Student: The target is the germination protease from Aureimonas, possibly just one domain of it: MSRYRIETGTVEGQDWVPGPFHDAINALNDHDAVQAVRETLSQSGFADGWGDHARVLDPERREIARVPLDRSFWEH

The starting binder is a nanobody of 116 residues: QLQLVESGGGLVQAGGSMRLSCAASGSVDSIYEGWHRQAPGKQRELVAAIVDDKPYYDDSVKGRFTISRDNTKNTVYLQMNSLKVEDTAVYYCARKLRSNPREFYWGQGTQVTVSS

Folding the sequences together gives this model.
Amino acid sequence: MSRYRIETGTVEGQDWVPGPFHDAINALNDHDAVQAVRETLSQSGFADGWGDHARVLDPERREIARVPLDRSFWEH
Amino acid sequence: QLQLVESGGGLVQAGGSMRLSCAASGSVDSIYEGWHRQAPGKQRELVAAIVDDKPYYDDSVKGRFTISRDNTKNTVYLQMNSLKVEDTAVYYCARKLRSNPREFYWGQGTQVTVSS
């Protein structure tokens, strides 16, 4: 198990503008960490002001995924 | 059309206090009211924000900084206490509006310099 970080934020052009939400999760690998984003945000009570994207950072603080928080994201 | 104007920055000794103000040009329905900062050579980072009437703070400022707002003046404040040299940065206020929740409106920034 490795410790991953999930953050919300806003994408402005090429820039990431961090929002107020972050959480740490334990996952076996990168794929499982990315798959956990929807449930993590849902259980935390996601608010529109948190941002329009989420990103996942690995234990070395490298961004391994960035996902838009659009209708398609929430419907799965 | 929304304009944000920061004020209150300047030079302060470590351990000191300073209050930043961010006045908005009109009454608007905001979903995000916040302060971000950027030091030279670093990415802009969140300092504090109000989202759904709840304050959020970066861990580095928790217990030292307080975000608040005065809706009668359309103004958001950042009270900064126990300032450290590491707090030196340009401070920007930011808002998101319910009418356009994907865009930030930014002020022009105010310099805060903490000397040892």

Where do they meet?

Tutor: The site includes the target's strand residues T10, E12, V17 and P18, loop residues G19 and P20, and a helical stretch of D48, G49 and W50. The binder reaches it with all three CDR loops and some framework residues. Numbering runs sequentially along each chain, not by an antibody scheme. All structures and binding effects here come from computation, not measurement.

Student: Each round makes one swap in the working design, the best binder so far. Estimate whether Y to G at position 32 improves, impairs, or maintains binding.

Tutor: It likely impairs binding severely. The binder's Y32, in CDR1, only grazes the target's P18, P20 and G49, yet with glycine the binder cannot be placed reliably. Losing the ring may leave a gap or loosen the loop. Y32 stays.

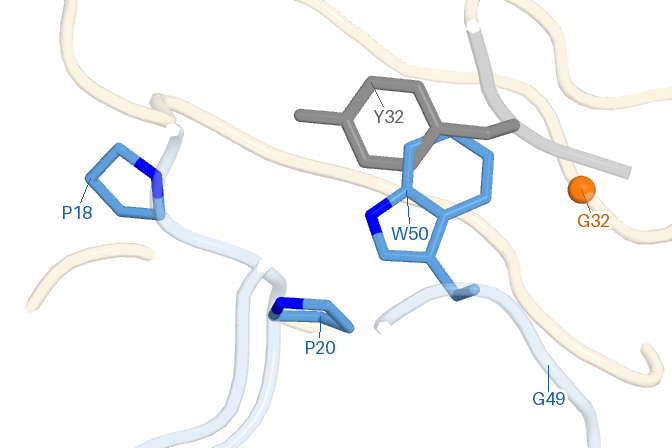
Y to G at position 32, with the old side chain in gray, the new residue in orange, and target P18, P20, G49 and W50 in blue. Throughout, dashed lines are the polar contacts of just the one model drawn; a bond that most other predictions lack is treated as absent in the text.

Student: What does F to I at position 104 do to binding?

Tutor: It is predicted to strengthen binding. In CDR3, F104 lies against the target's T10, E12 and V17. Isoleucine keeps T10 and V17, while the binder's V51 gains contact with target W50. The smaller, branched side chain may let the binder settle better against the strands. I104 joins the working design.

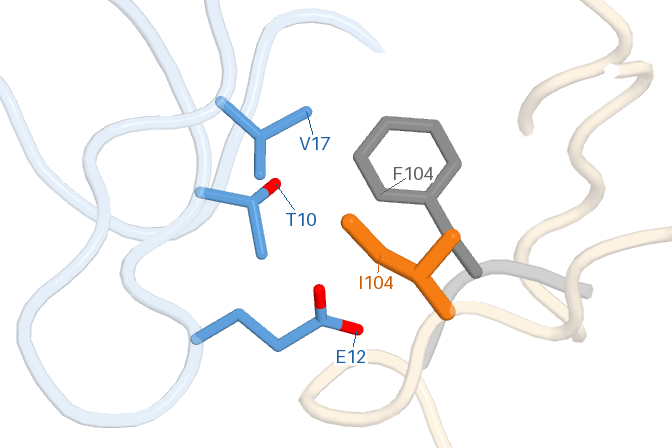
F to I at position 104, beside target T10, E12 and V17.

Student: Predict the consequence of P to H at position 101 for target engagement.

Tutor: Probably much weaker engagement. P101 in CDR3 has no lasting contact with the target, so contacts don't explain why histidine leaves the binding arrangement uncertain. Proline restricts the backbone and may hold the loop in shape. It stays.

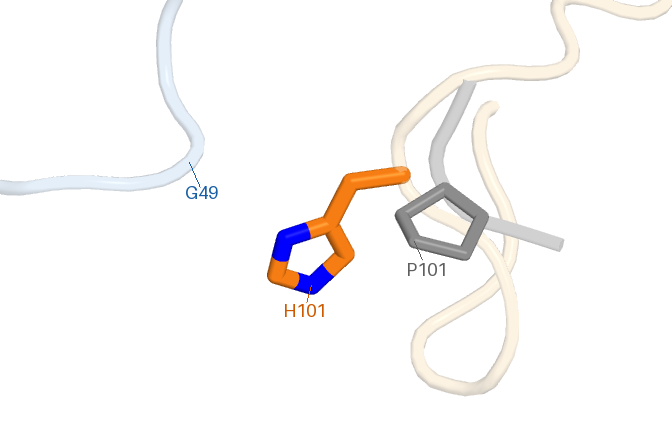
P to H at position 101, shown with target G49.

Student: Does K to R at position 96 strengthen how the binder holds onto the target?

Tutor: Yes, the predicted hold is stronger. K96 in CDR3 hydrogen-bonds to target T10. Arginine bonds to the backbone of target D48 and G49 and rests against G51. Its broad guanidinium group can donate several hydrogen bonds at once, which plausibly suits neighbouring backbone carbonyls. R96 is carried forward.

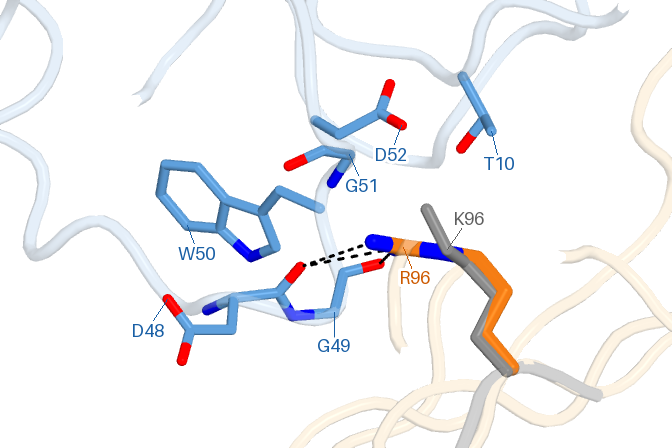
K to R at position 96, with target T10, D48, G49, W50, G51 and D52.

Student: Would you estimate that R to L at position 96 improves, impairs, or maintains binding?

Tutor: It likely impairs binding greatly. Leucine's side chain cannot make arginine's hydrogen bonds to the target backbone at D48 and G49, and no dependable model of the complex emerges. The working design keeps R96.

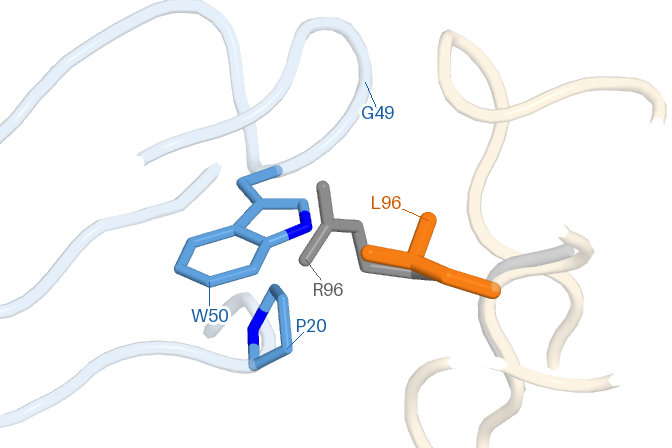
R to L at position 96, shown with target P20, G49 and W50.

Student: What does R to Q at position 96 do to binding?

Tutor: It is expected to weaken binding sharply, and again the binder's placement is uncertain. Glutamine can donate hydrogen bonds, but it is shorter and uncharged. Since lysine also trails arginine, neither polarity nor charge alone seems enough, and reach and guanidinium geometry probably matter. R96 remains.

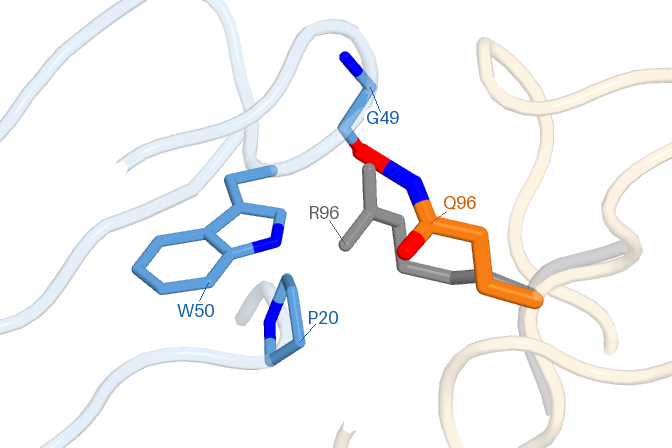
R to Q at position 96, shown with target P20, G49 and W50.

Student: Predict how Y to M at position 56 affects target engagement.

Tutor: Probably far weaker engagement. Y56 in CDR2 sits against target P20 and hydrogen-bonds to W50. Methionine makes no consistent contact, and the binder's R96 also loses its bond to target G49. A flexible thioether apparently cannot replace a flat ring bearing a hydroxyl, so Y56 stays.

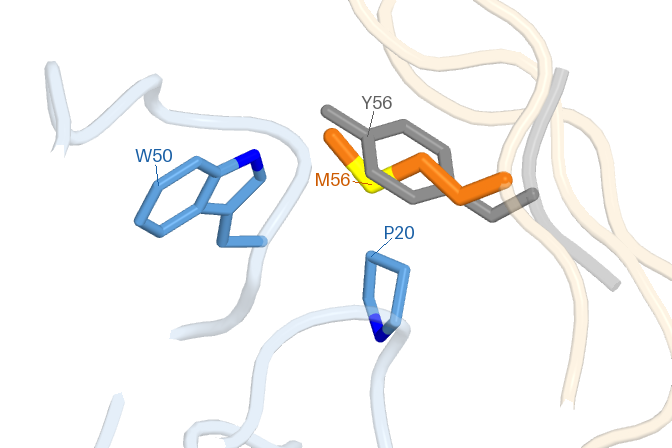
Y to M at position 56, with target P20 and W50.

Student: Does I to F at position 104 strengthen the binder's hold?

Tutor: No, predicted binding gets much weaker. In the current working design, I104 touches target T10, E12 and V17. Restoring phenylalanine, now alongside R96, leaves no convincing bound arrangement. Isoleucine is thus preferred with either lysine or arginine at position 96, perhaps because the ring is too bulky. I104 is kept.

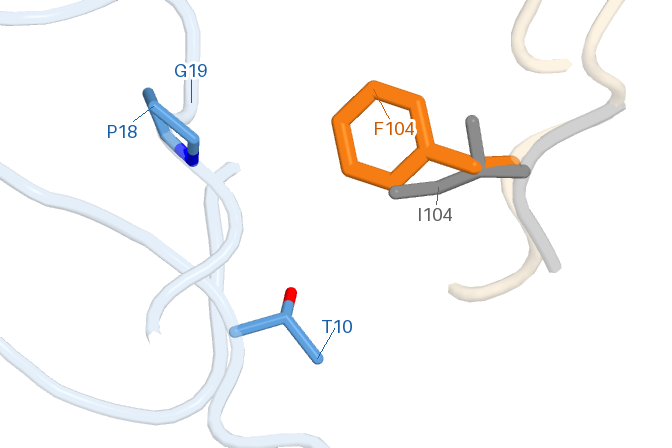
I to F at position 104, shown with target T10, P18 and G19.

Student: Estimate whether Y to W at position 56 improves, impairs, or maintains binding.

Tutor: It likely impairs binding badly. Tyrosine's contacts with target P20 and W50 give way to a complex too uncertain to interpret. Tryptophan is aromatic too, but it is larger and lacks the hydroxyl, so an aromatic ring alone seems insufficient. Y56 remains.

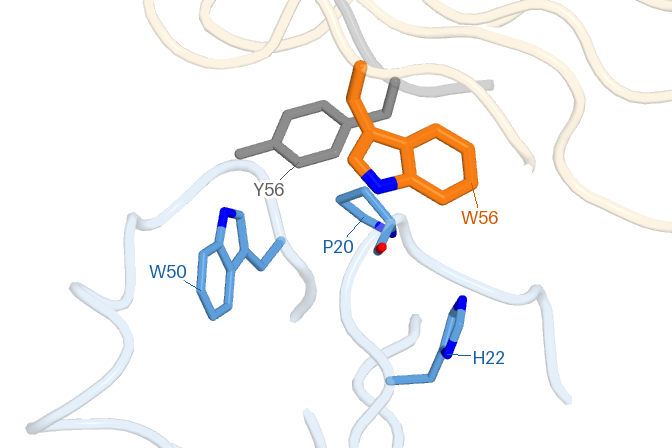
Y to W at position 56, with target P20, H22 and W50.

Student: What does Y to F at position 32 do to binding?

Tutor: It strengthens computed binding. Y32 by now rests on target G49, while phenylalanine contacts both G49 and P20. The binder's framework H36 gains contact with target V17 and a hydrogen bond to the backbone of P18, although binder I104 loses touch with target E12. Removing the hydroxyl may let the ring sit more snugly on this largely nonpolar patch. F32 enters the working design.

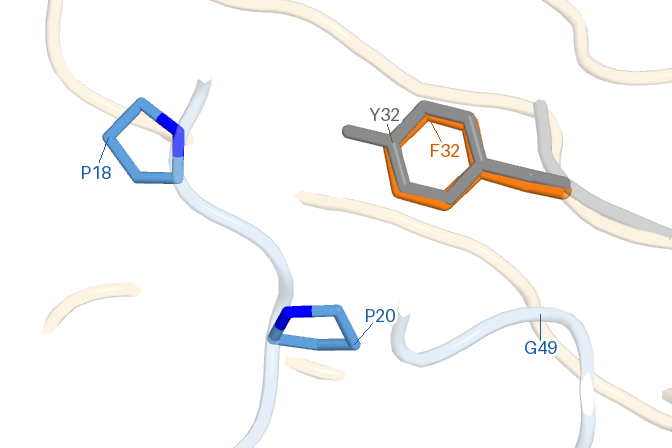
Y to F at position 32, beside target P18, P20 and G49.

Student: Predict the consequence of R to Y at position 102 for engagement.

Tutor: Probably a large loss of engagement. R102 in CDR3 only brushes target T10 and D52, yet with tyrosine the binder has no well-defined placement. Such light contacts don't explain the result, though a positive charge near the acidic D52 may help. R102 stays.

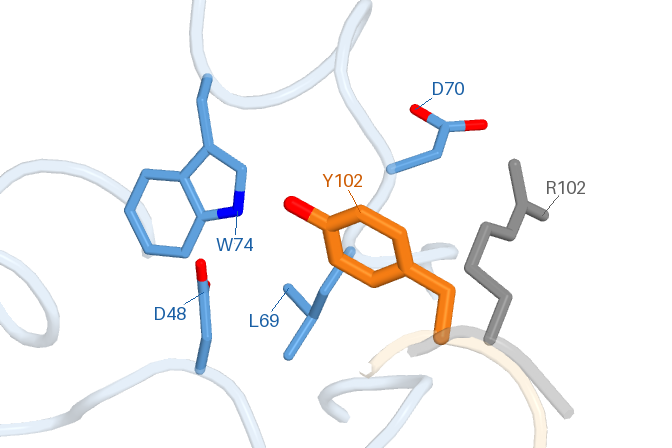
R to Y at position 102, shown with target D48, L69, D70 and W74.

Student: Does Y to P at position 56 strengthen how the binder holds on?

Tutor: No, modelled binding gets far weaker. Proline keeps neither the contact with target P20 nor the hydrogen bond to W50, and the binder shifts on the target. Besides removing the phenol ring, it may distort the CDR2 backbone. The working design retains Y56.

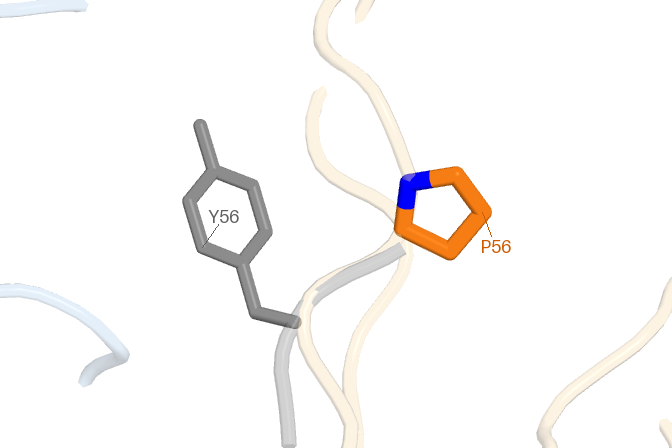
Y to P at position 56, with no target residue close enough to be drawn.

Student: Is I to M at position 104 likely to improve, impair, or maintain binding?

Tutor: It is likely to impair binding heavily. Isoleucine touches target T10 and V17, but methionine keeps only T10. The binder's R96 loses its bonds to the backbone of target D48 and G49, and a new bond from binder R102 to the backbone of target L69 does not compensate. Together with phenylalanine, this suggests that a compact, branched shape matters beyond being hydrophobic. I104 stays.

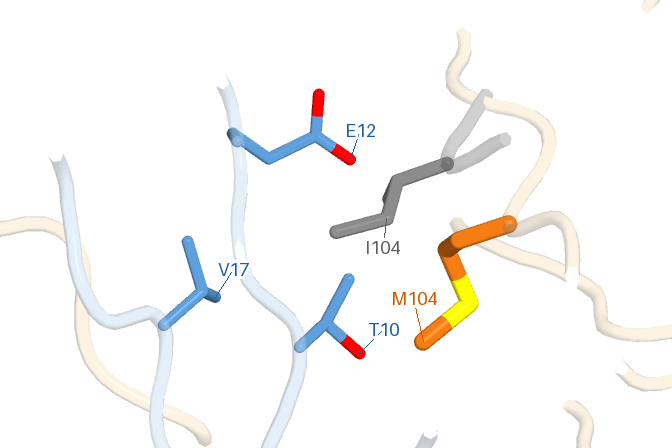
I to M at position 104, with target T10, E12 and V17.

Student: What does F to V at position 32 do to binding?

Tutor: It is predicted to weaken binding greatly. Phenylalanine spans target P20 and G49, whereas valine yields no trustworthy bound structure. Valine is nonpolar but probably too short to fill that space, which also fits the result with glycine. F32 is retained.

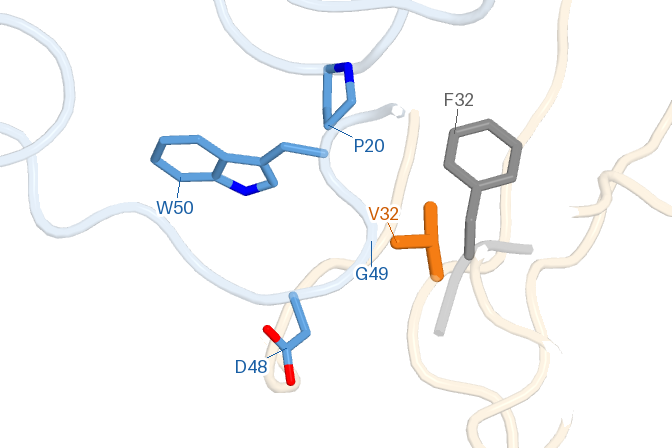
F to V at position 32, with target P20, D48, G49 and W50.

Student: Predict what I to H at position 31 means for target engagement.

Tutor: Probably much weaker engagement. Both residues at this CDR1 position contact target D48 and G49. The losses lie elsewhere: binder F32 parts from target P20, and binder V51 from target W50. The polar ring may nudge the neighbouring surface out of register. I31 stays.

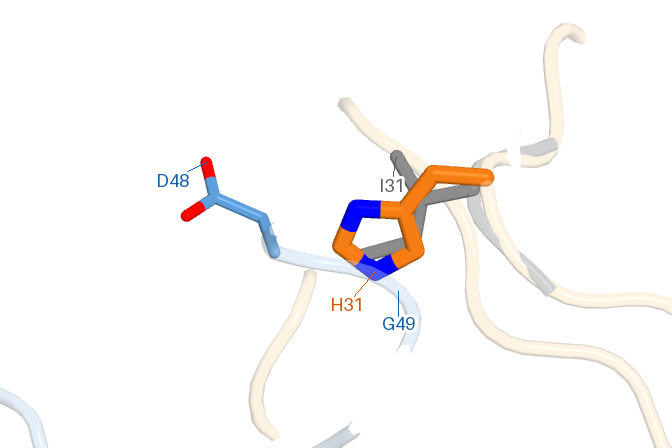
I to H at position 31, beside target D48 and G49.

Student: Does I to L at position 31 strengthen the hold on the target?

Tutor: No, binding is expected to weaken, though less than with histidine. Leucine only skims target D48 and G49, where isoleucine sits closely. Binder F32 also loses contact with target G49, and binder R96 loses a hydrogen bond it makes to target T10 in the working design. The two side chains are the same size, so where they branch probably matters. I31 is kept.

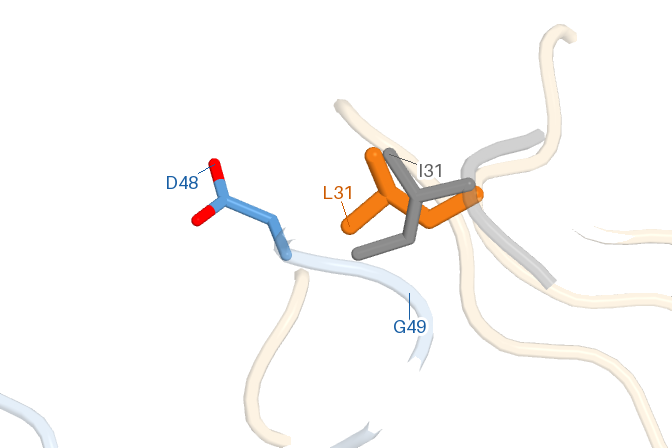
I to L at position 31, beside target D48 and G49.

Student: Which design comes out best overall?

Tutor: The one combining F to I at position 104, K to R at position 96 and Y to F at position 32. Its predicted binding is far better than the start's, and its interface is modelled with confidence.

Its sequence is: QLQLVESGGGLVQAGGSMRLSCAASGSVDSIFEGWHRQAPGKQRELVAAIVDDKPYYDDSVKGRFTISRDNTKNTVYLQMNSLKVEDTAVYYCARRLRSNPREIYWGQGTQVTVSS

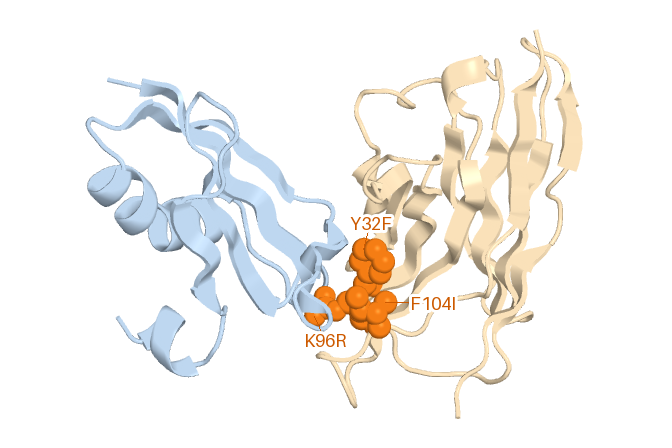
The whole final complex, with the target in pale blue, the binder in pale orange, and side chains that differ from the start as orange spheres.

Student: What does this target want from a binder?

Tutor: The predictions favor closely fitted nonpolar side chains with a few well-placed hydrogen bonds. In CDR3, that means arginine at position 96, bonding to target T10 and the backbone of D48 and G49, and isoleucine at 104, against target T10 and V17. In CDR1, they favor isoleucine at 31, on target D48 and G49, and phenylalanine at 32, across target P20 and G49. In CDR2, they favor tyrosine at 56, which touches target P20 and bonds to W50.

The binder's H36, L46, V51 and W106 complete the interface, with W106 hydrogen-bonding to target E12, but no round tests alternatives there.

The predictions argue against shorter, uncharged residues at binder position 96, losing the ring at 32, and treating similar side chains as interchangeable at 31, 56 or 104. They also favor keeping the binder's P101 and R102: these make little or no contact, yet the one swap tried at each carries a large predicted cost.